# Side-chain edits to a minibinder against a Peptoniphilus thiamine-binding domain

The starting design is a 94-residue minibinder that rests its second and fourth helices against the target, a thiamine-binding protein domain-containing protein from Peptoniphilus. All structures and binding outcomes here come from computation, not measurement.

Target sequence: MKISVAIQILPTTKEGTTESVVQVVDRVIEYIQSEKVDYVVTPFETVIELDDFDKAFEILKNCVKLAGEISEQVACYSKTFYSEKGILTIEEKTGKYQG

Starting design: SENERLLREMERELREAAREAKSVYYFGIALGQIAQKYGQKLDFSNAKDIERFTEIIEEAVDEFLARVPGKYAAMLRQKGKELAQQIIAPKLSQ

The two are predicted to dock like this:
């Protein structure tokens, strides 16, 4: 794959509880699942992997907007890795840390 | 001061999350949510407060890992450090 985006959504919810934040994050993960891209959920972020640079950022945009529609405000921290020749896959990266 | 009060509250909430979280996923979300909540309120003009904010996050990660050691330890420590930097940096550039 040519691009990987790590997406960390930190919503501020009306309830202000961790449980309400988990619900927002779960909704964002469900959206990512609907896009049918390679992804992995980690303790702090969801990493997506694909070839289409513009689609990767469309997915990131939609994650932030979705979270913002169901939260008071959203902080998003992301990391992008890109190589025209290709990057390590999610499987190659996570296989190193899976026991 | 207001920062001192906020940092004590943050420490209290994070230590509770570290003791009570049932999974690494839940703890990761709780850590990010609590750190972001207090990071928005804190004034980071003082290096001592930056250091304390970061220390509170790292201590909570270590407290959680004392209960749930294993394959995620290196990831959690790294992400804790990154989380503190990610919250602080934008406020310094404003």

On binder helix 2, Y26, I29 and A30 cover a helical patch formed by target T18, V21, V22 and V25, while Y25, Q36 and Q40 hydrogen-bond to target D26, Y77 and Q73, respectively. Binder helix 4 sets Y72, M75 and L76 against target T42, P43 and F44. Salt bridges join binder K79 to target E45, and binder E82 to target K79.

Each trial edits the best design so far, called the parent. Residues belong to the binder unless marked as the target's.

## 1. G32I, Q36W and Q86F

Against the parent, G32I with Q36W and Q86F is predicted to lose on binding. Originally, G32 grazes target L10, Q36 hydrogen-bonds to target Y77, and Q86 lies against the same ring. The variant cannot be placed reliably, so crowding by three larger side chains is only a possible explanation.

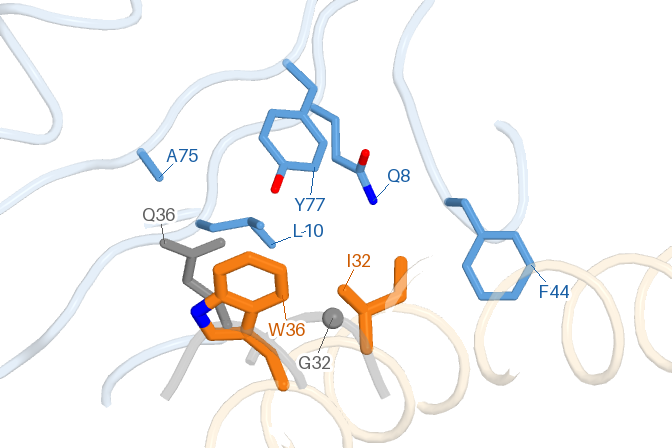
Q36W and G32I near target Q8, L10, F44, A75 and Y77, with old side chains gray, new ones orange and target residues blue. Each close-up shows one of several predicted models, with close polar atoms joined by dashes; only those that persist from model to model count as bonds in the text.

## 2. G32P

All told, the G32P variant is expected to bind about as well as the parent, which is retained. Proline reaches target L10 and F44, and Q86 gains a hydrogen bond to target Q8, but Q36 leaves target A75. These changes may roughly cancel.

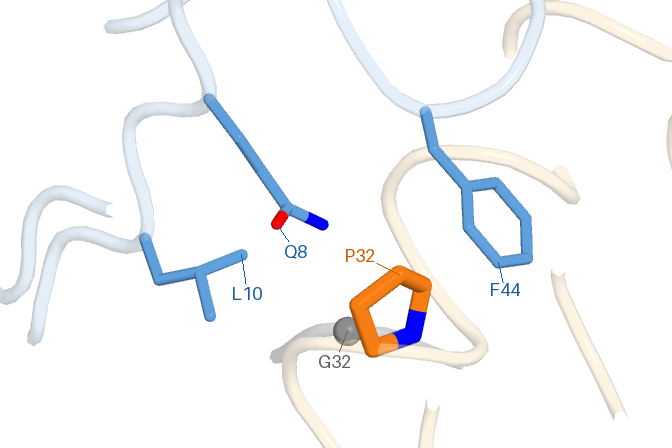
G32P beside target Q8, L10 and F44.

## 3. V24P, Q36E and Q86A

Following V24P, Q36E and Q86A, the modelled complex is more stable, and all three edits are carried forward. Each position keeps its partners: P24 meets target P43, E36 touches target L10 and A75 and hydrogen-bonds to target Y77, and A86 rests on that tyrosine.

New packing appears along helix 4, with K79 against target E45, L83 against target F44 and I87 against target Y77. The small alanine may let this helix settle closer, although no edit is isolated.

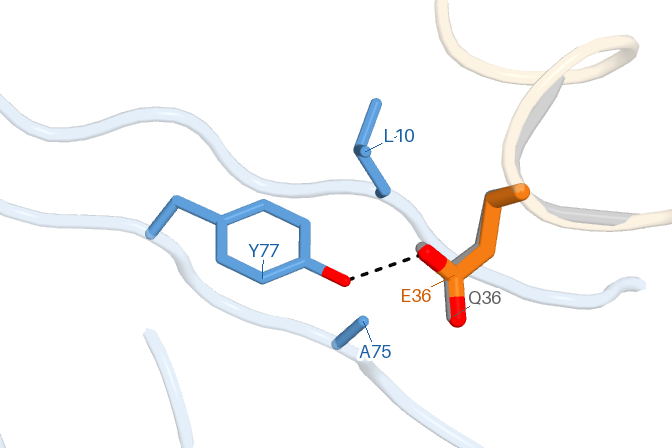
Q36E with target L10, A75 and Y77.

## 4. L76M

L76M is predicted to win on binding against the parent, and is kept. Methionine covers target P43 and F44 as leucine does, while L83 shifts from target F44 to target Y77. A flexible, unbranched side chain may fit this nonpolar loop more comfortably.

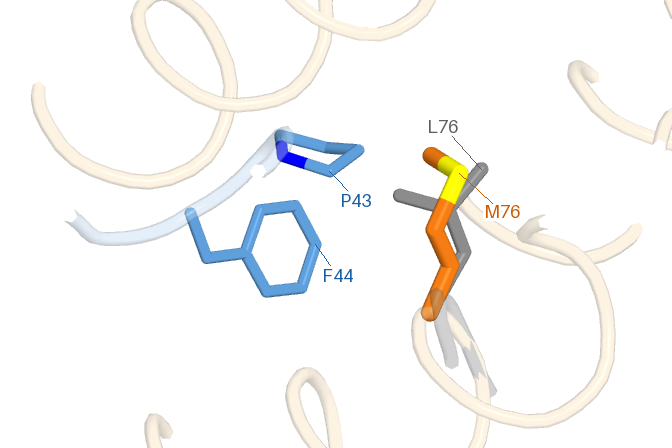
L76M beside target P43 and F44.

## 5. Y26E, Q33R and Y72D

Overall, the variant with Y26E, Q33R and Y72D is computed to bind more weakly. R33 preserves the glutamine's hydrogen bonds to target G16 and T18 and adds contact with target T17. However, E26 gives up the tyrosine's packing against target T18 and V22, and D72 loses target P43. Exchanging aromatic rings for carboxylates on largely nonpolar surfaces is a plausible cause.

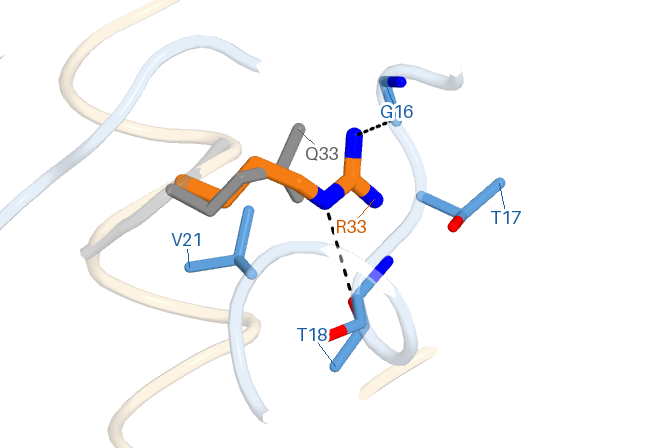
Q33R among target G16, T17, T18 and V21.

## 6. Y26E

With Y26E alone, the predicted complex is less stable. Tyrosine covers target T18 and V22, whereas glutamate only brushes the threonine, and Q33 also loses its hydrogen bonds to target G16 and T18. This edit is thus costly by itself, probably because glutamate cannot replace the ring's broad surface.

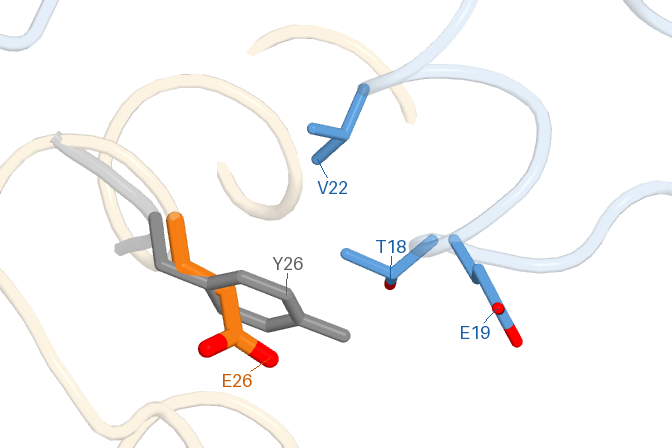
Y26E near target T18, E19 and V22.

## 7. I29V, Y72E and L83F

Relative to the parent, I29V with Y72E and L83F is expected to lose on binding. V29 retains target V21, V22 and V25, but E72 lets go of target P43, and position 83 moves from target Y77 to target Q8. K91 gains a hydrogen bond to target Y77 while Q33 loses its own to the target. Reduced packing may be responsible, though the edits cannot be separated.

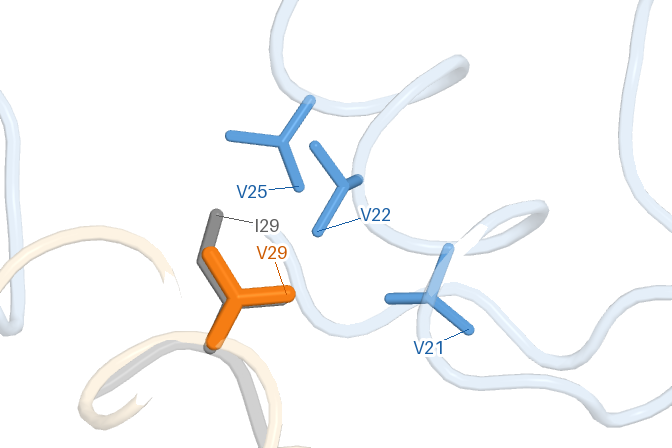
I29V facing target V21, V22 and V25.

## 8. L83G

On balance, the L83G variant is predicted to bind more weakly. Leucine leans on target Y77, and glycine makes no lasting contact. The cost probably reflects lost hydrophobic packing, perhaps compounded by glycine's tendency to loosen a helix.

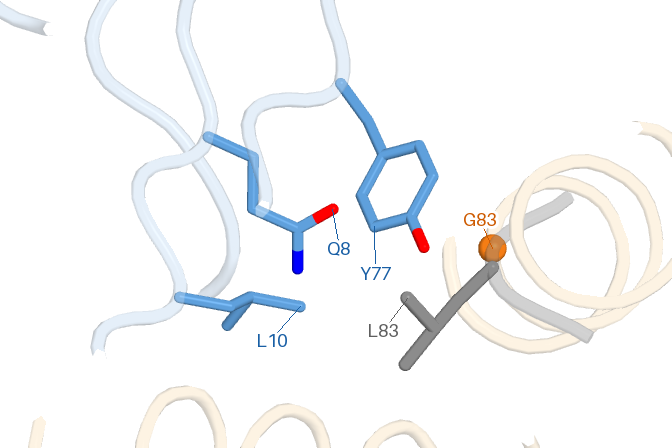
L83G with target Q8, L10 and Y77.

## 9. G28I, Q33N and G80M

After G28I, Q33N and G80M, the computed complex is far less stable. Both glycines lightly touch target F44 in the parent, and Q33 hydrogen-bonds to target G16 and T18. No dependable binding arrangement emerges for the variant. The added side chains may fill space that the target's phenylalanine needs, and asparagine may be too short to replace glutamine.

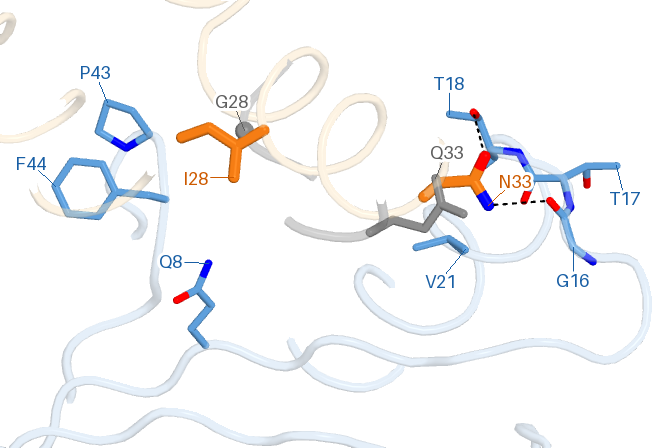
Q33N and G28I with target G16, T18, V21, P43 and F44.

## 10. K79D

In the prediction, K79D ties with the parent on binding, and it is not kept. Lysine pairs with target E45 but sits near the like charge of target K79. Aspartate reverses this, pairing with target K79 while approaching target E45. Both touch target F44, and trading one mixture of attraction and repulsion for another may explain the tie.

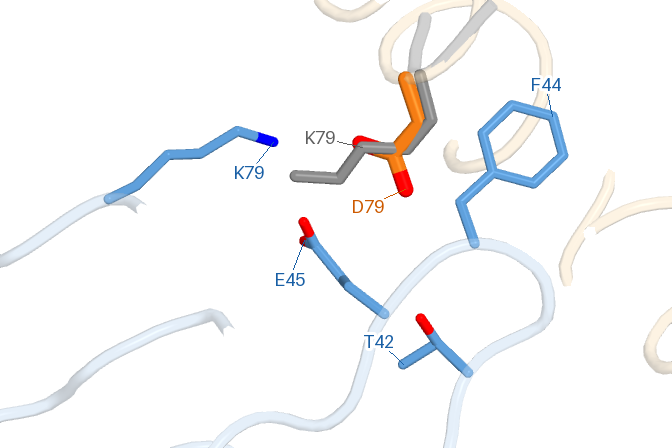
Binder K79D near target T42, F44, E45 and K79.

## 11. P24A, V61D and I87N

Taken together, P24A, V61D and I87N give a variant expected to bind far more weakly. In the parent, P24 meets target P43, I87 meets target Y77, and V61 on helix 3 skims target F44. The variant's placement is too uncertain to assign contacts. Polar groups at two hydrophobic positions could disturb the interface or the binder's own fold.

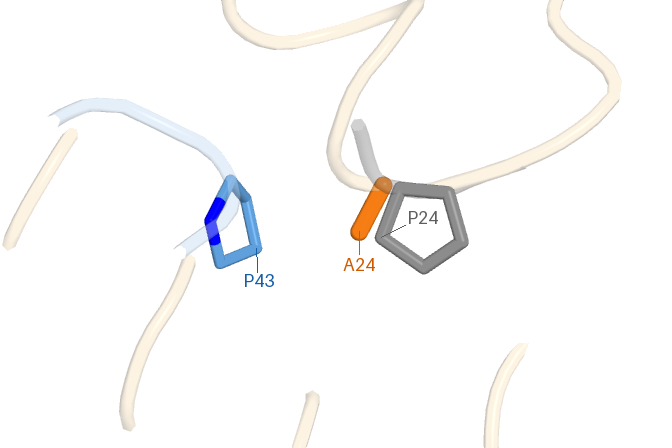
P24A beside target P43, with the variant overlaid on the parent's pose.

## 12. L31M

Following L31M, the modelled complex is less stable. Both side chains lie against target F44, and the only contact lost is between M75 and target P43. That loss also accompanies the tie in trial 10, so the contacts do not readily explain this result.

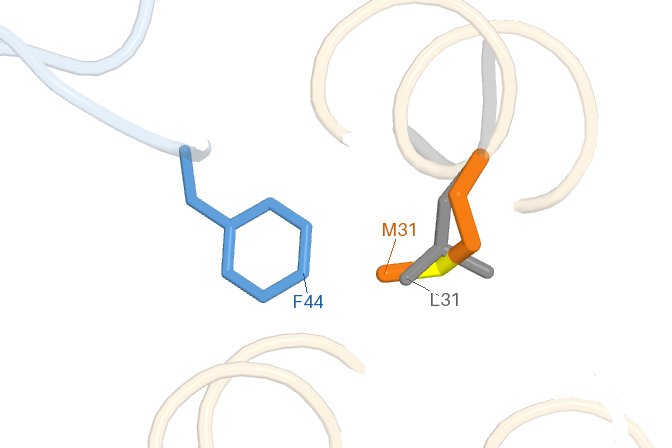
L31M next to target F44.

## 13. Y25N, I29L and G80W

Against the parent, Y25N with I29L and G80W is predicted to lose heavily on binding. The parent's Y25 hydrogen-bonds to target D26 and rests on target I29 and V41, while binder I29 covers the target's helical valines. The variant has no trustworthy pose. Losing the tyrosine ring or forcing tryptophan beside target F44 could each contribute.

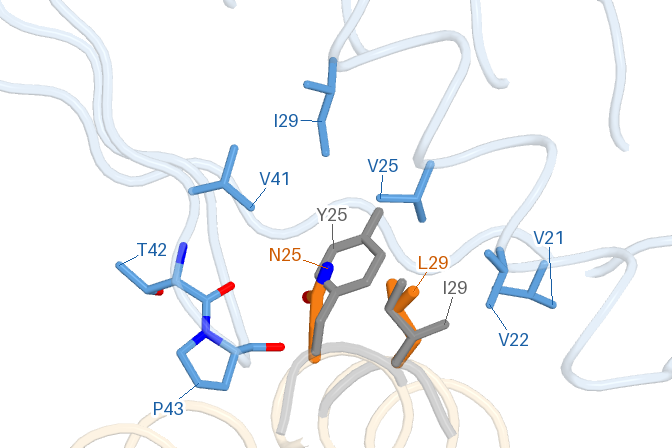
Y25N and I29L near target V21, V22, V25, I29 and V41, with the variant overlaid on the parent's pose.

## 14. G32P

All told, G32P on the present parent is computed to bind far more weakly. Proline again reaches target L10 and F44, but now E36 loses target L10 and A75, and Q40 loses its hydrogen bond to target Q73. The contrast with trial 2 suggests that the intervening edits leave less tolerance for a proline that can distort helix 2.

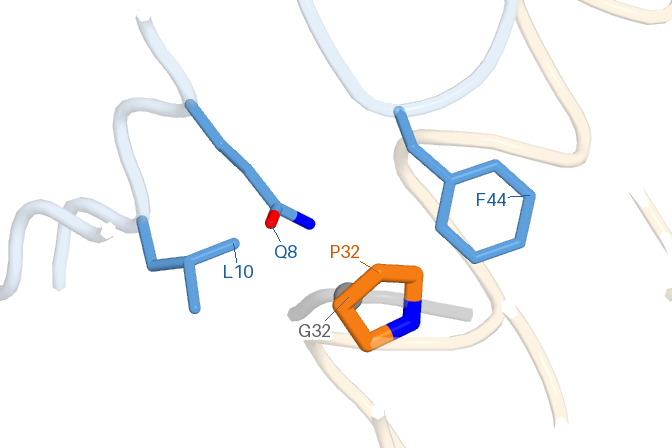
G32P with target Q8, L10 and F44.

## 15. K79Y

With K79Y, the predicted complex is far less stable. Tyrosine still touches target F44 and E45, but a hydrogen bond replaces the salt bridge. M75 also loses target P43, and L83 loses target Y77. Since aspartate is tolerated here, the ring's bulk is a likelier cause than the missing positive charge.

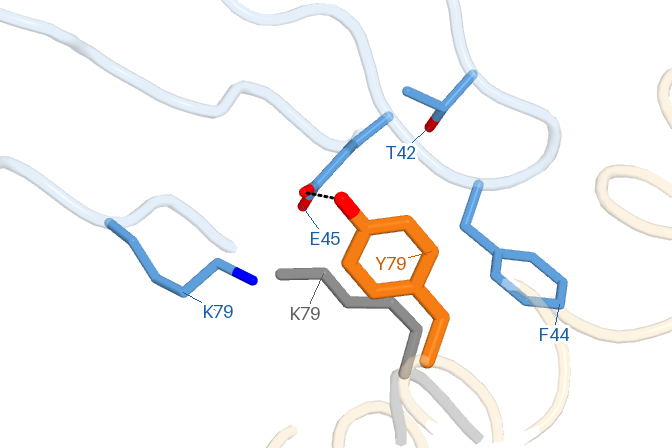
Binder K79Y among target T42, F44, E45 and K79.

## 16. L31H, K79Q and P90A

Compared with the parent, L31H with K79Q and P90A is expected to win on binding, and all three edits are carried forward. H31 and Q79 both keep contact with target F44. Q79 exchanges the salt bridge for a hydrogen bond to target T42, and A90 just reaches target Y77, where proline has no stable contact. Q33 loses its hydrogen bonds to the target.

A neutral amide may suit position 79 by avoiding repulsion from either nearby target charge, but the gain belongs to the combination.

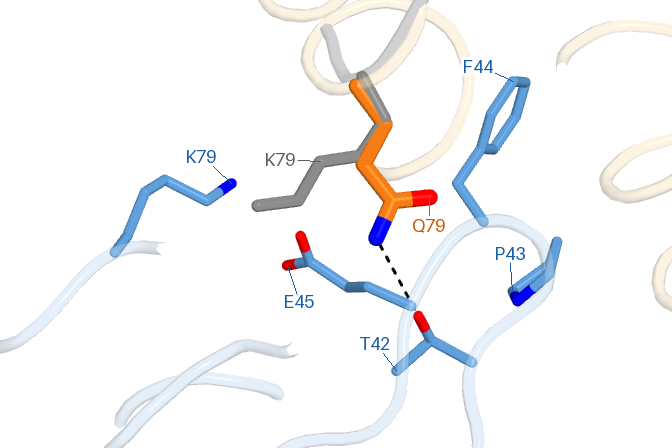
Binder K79Q with target T42, P43, F44, E45 and K79.

## 17. Q40S, V61E and K71P

Overall, the variant carrying Q40S, V61E and K71P is predicted to bind more weakly. The shorter S40 loses the hydrogen bond to target Q73, and P71, in a loop, loses a marginal contact with target Q98. E61 grazes target F44 as valine does. The missing bond or the new charge near that ring may account for the result.

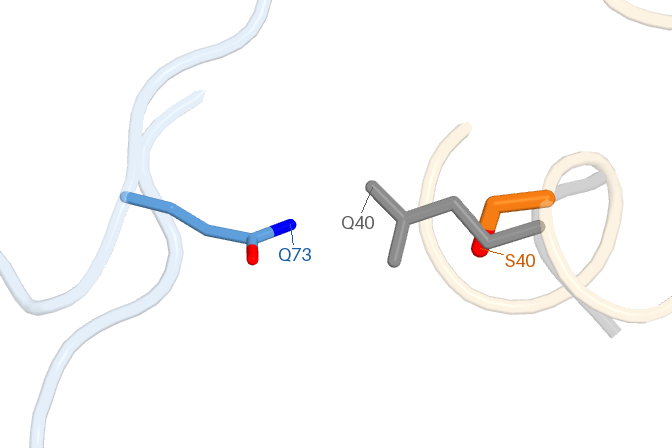
Q40S near target Q73.

## 18. K37R

Following K37R, the modelled complex is about equally stable, and the parent is retained. Neither side chain engages the target consistently, so an exchange that preserves charge probably changes little.

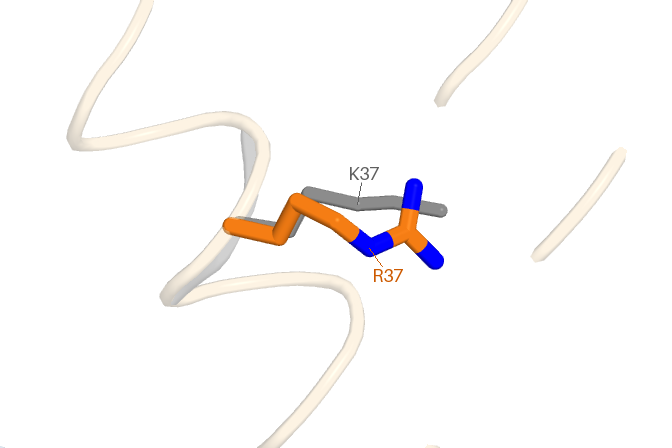
K37R, with no target residue close enough to draw.

## The final design and what the target favors

The best design is that of trial 16, carrying V24P, L31H, Q36E, L76M, K79Q, Q86A and P90A. Its predicted binding is far better than the starting design's, and its interface is modelled with confidence.

Final design: SENERLLREMERELREAAREAKSPYYFGIAHGQIAEKYGQKLDFSNAKDIERFTEIIEEAVDEFLARVPGKYAAMMRQQGKELAQAIIAAKLSQ

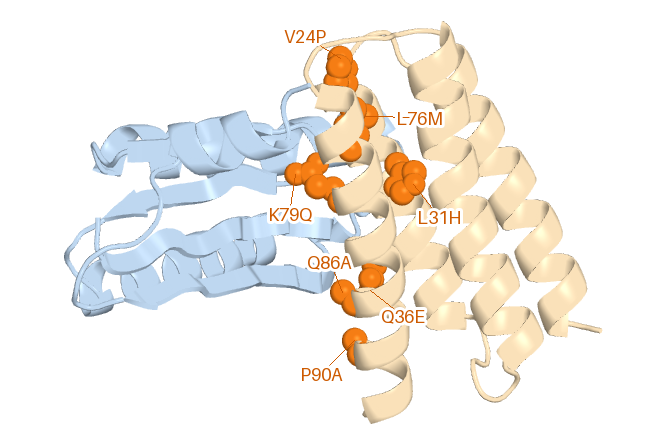
The final complex, with the target pale blue, the binder pale orange and side chains that differ from the start as orange spheres.

On helix 2, the predictions favor aromatic and aliphatic cover for the target's valine-rich helix, supplied by Y25, Y26 and I29, with the most direct evidence for Y26. Farther along, E36 and Q40 provide polar side chains long enough to hydrogen-bond to target Y77 and Q73.

Around target P43 and F44, the favored arrangement uses P24, H31, Y72 and a flexible M76, with a neutral, polar Q79 bonding to target T42. Helix 4 also places M75 against target T94 and Y97, pairs E82 with target K79, and covers target Y77 with the nonpolar L83, A86 and I87.

Single edits argue against glutamate at 26, methionine at 31, proline at 32, tyrosine at 79 and glycine at 83. Less certainly, because the evidence comes from combined edits, the predictions favor keeping glycine at 28 and 80 and avoiding acidic side chains at 61 and 72.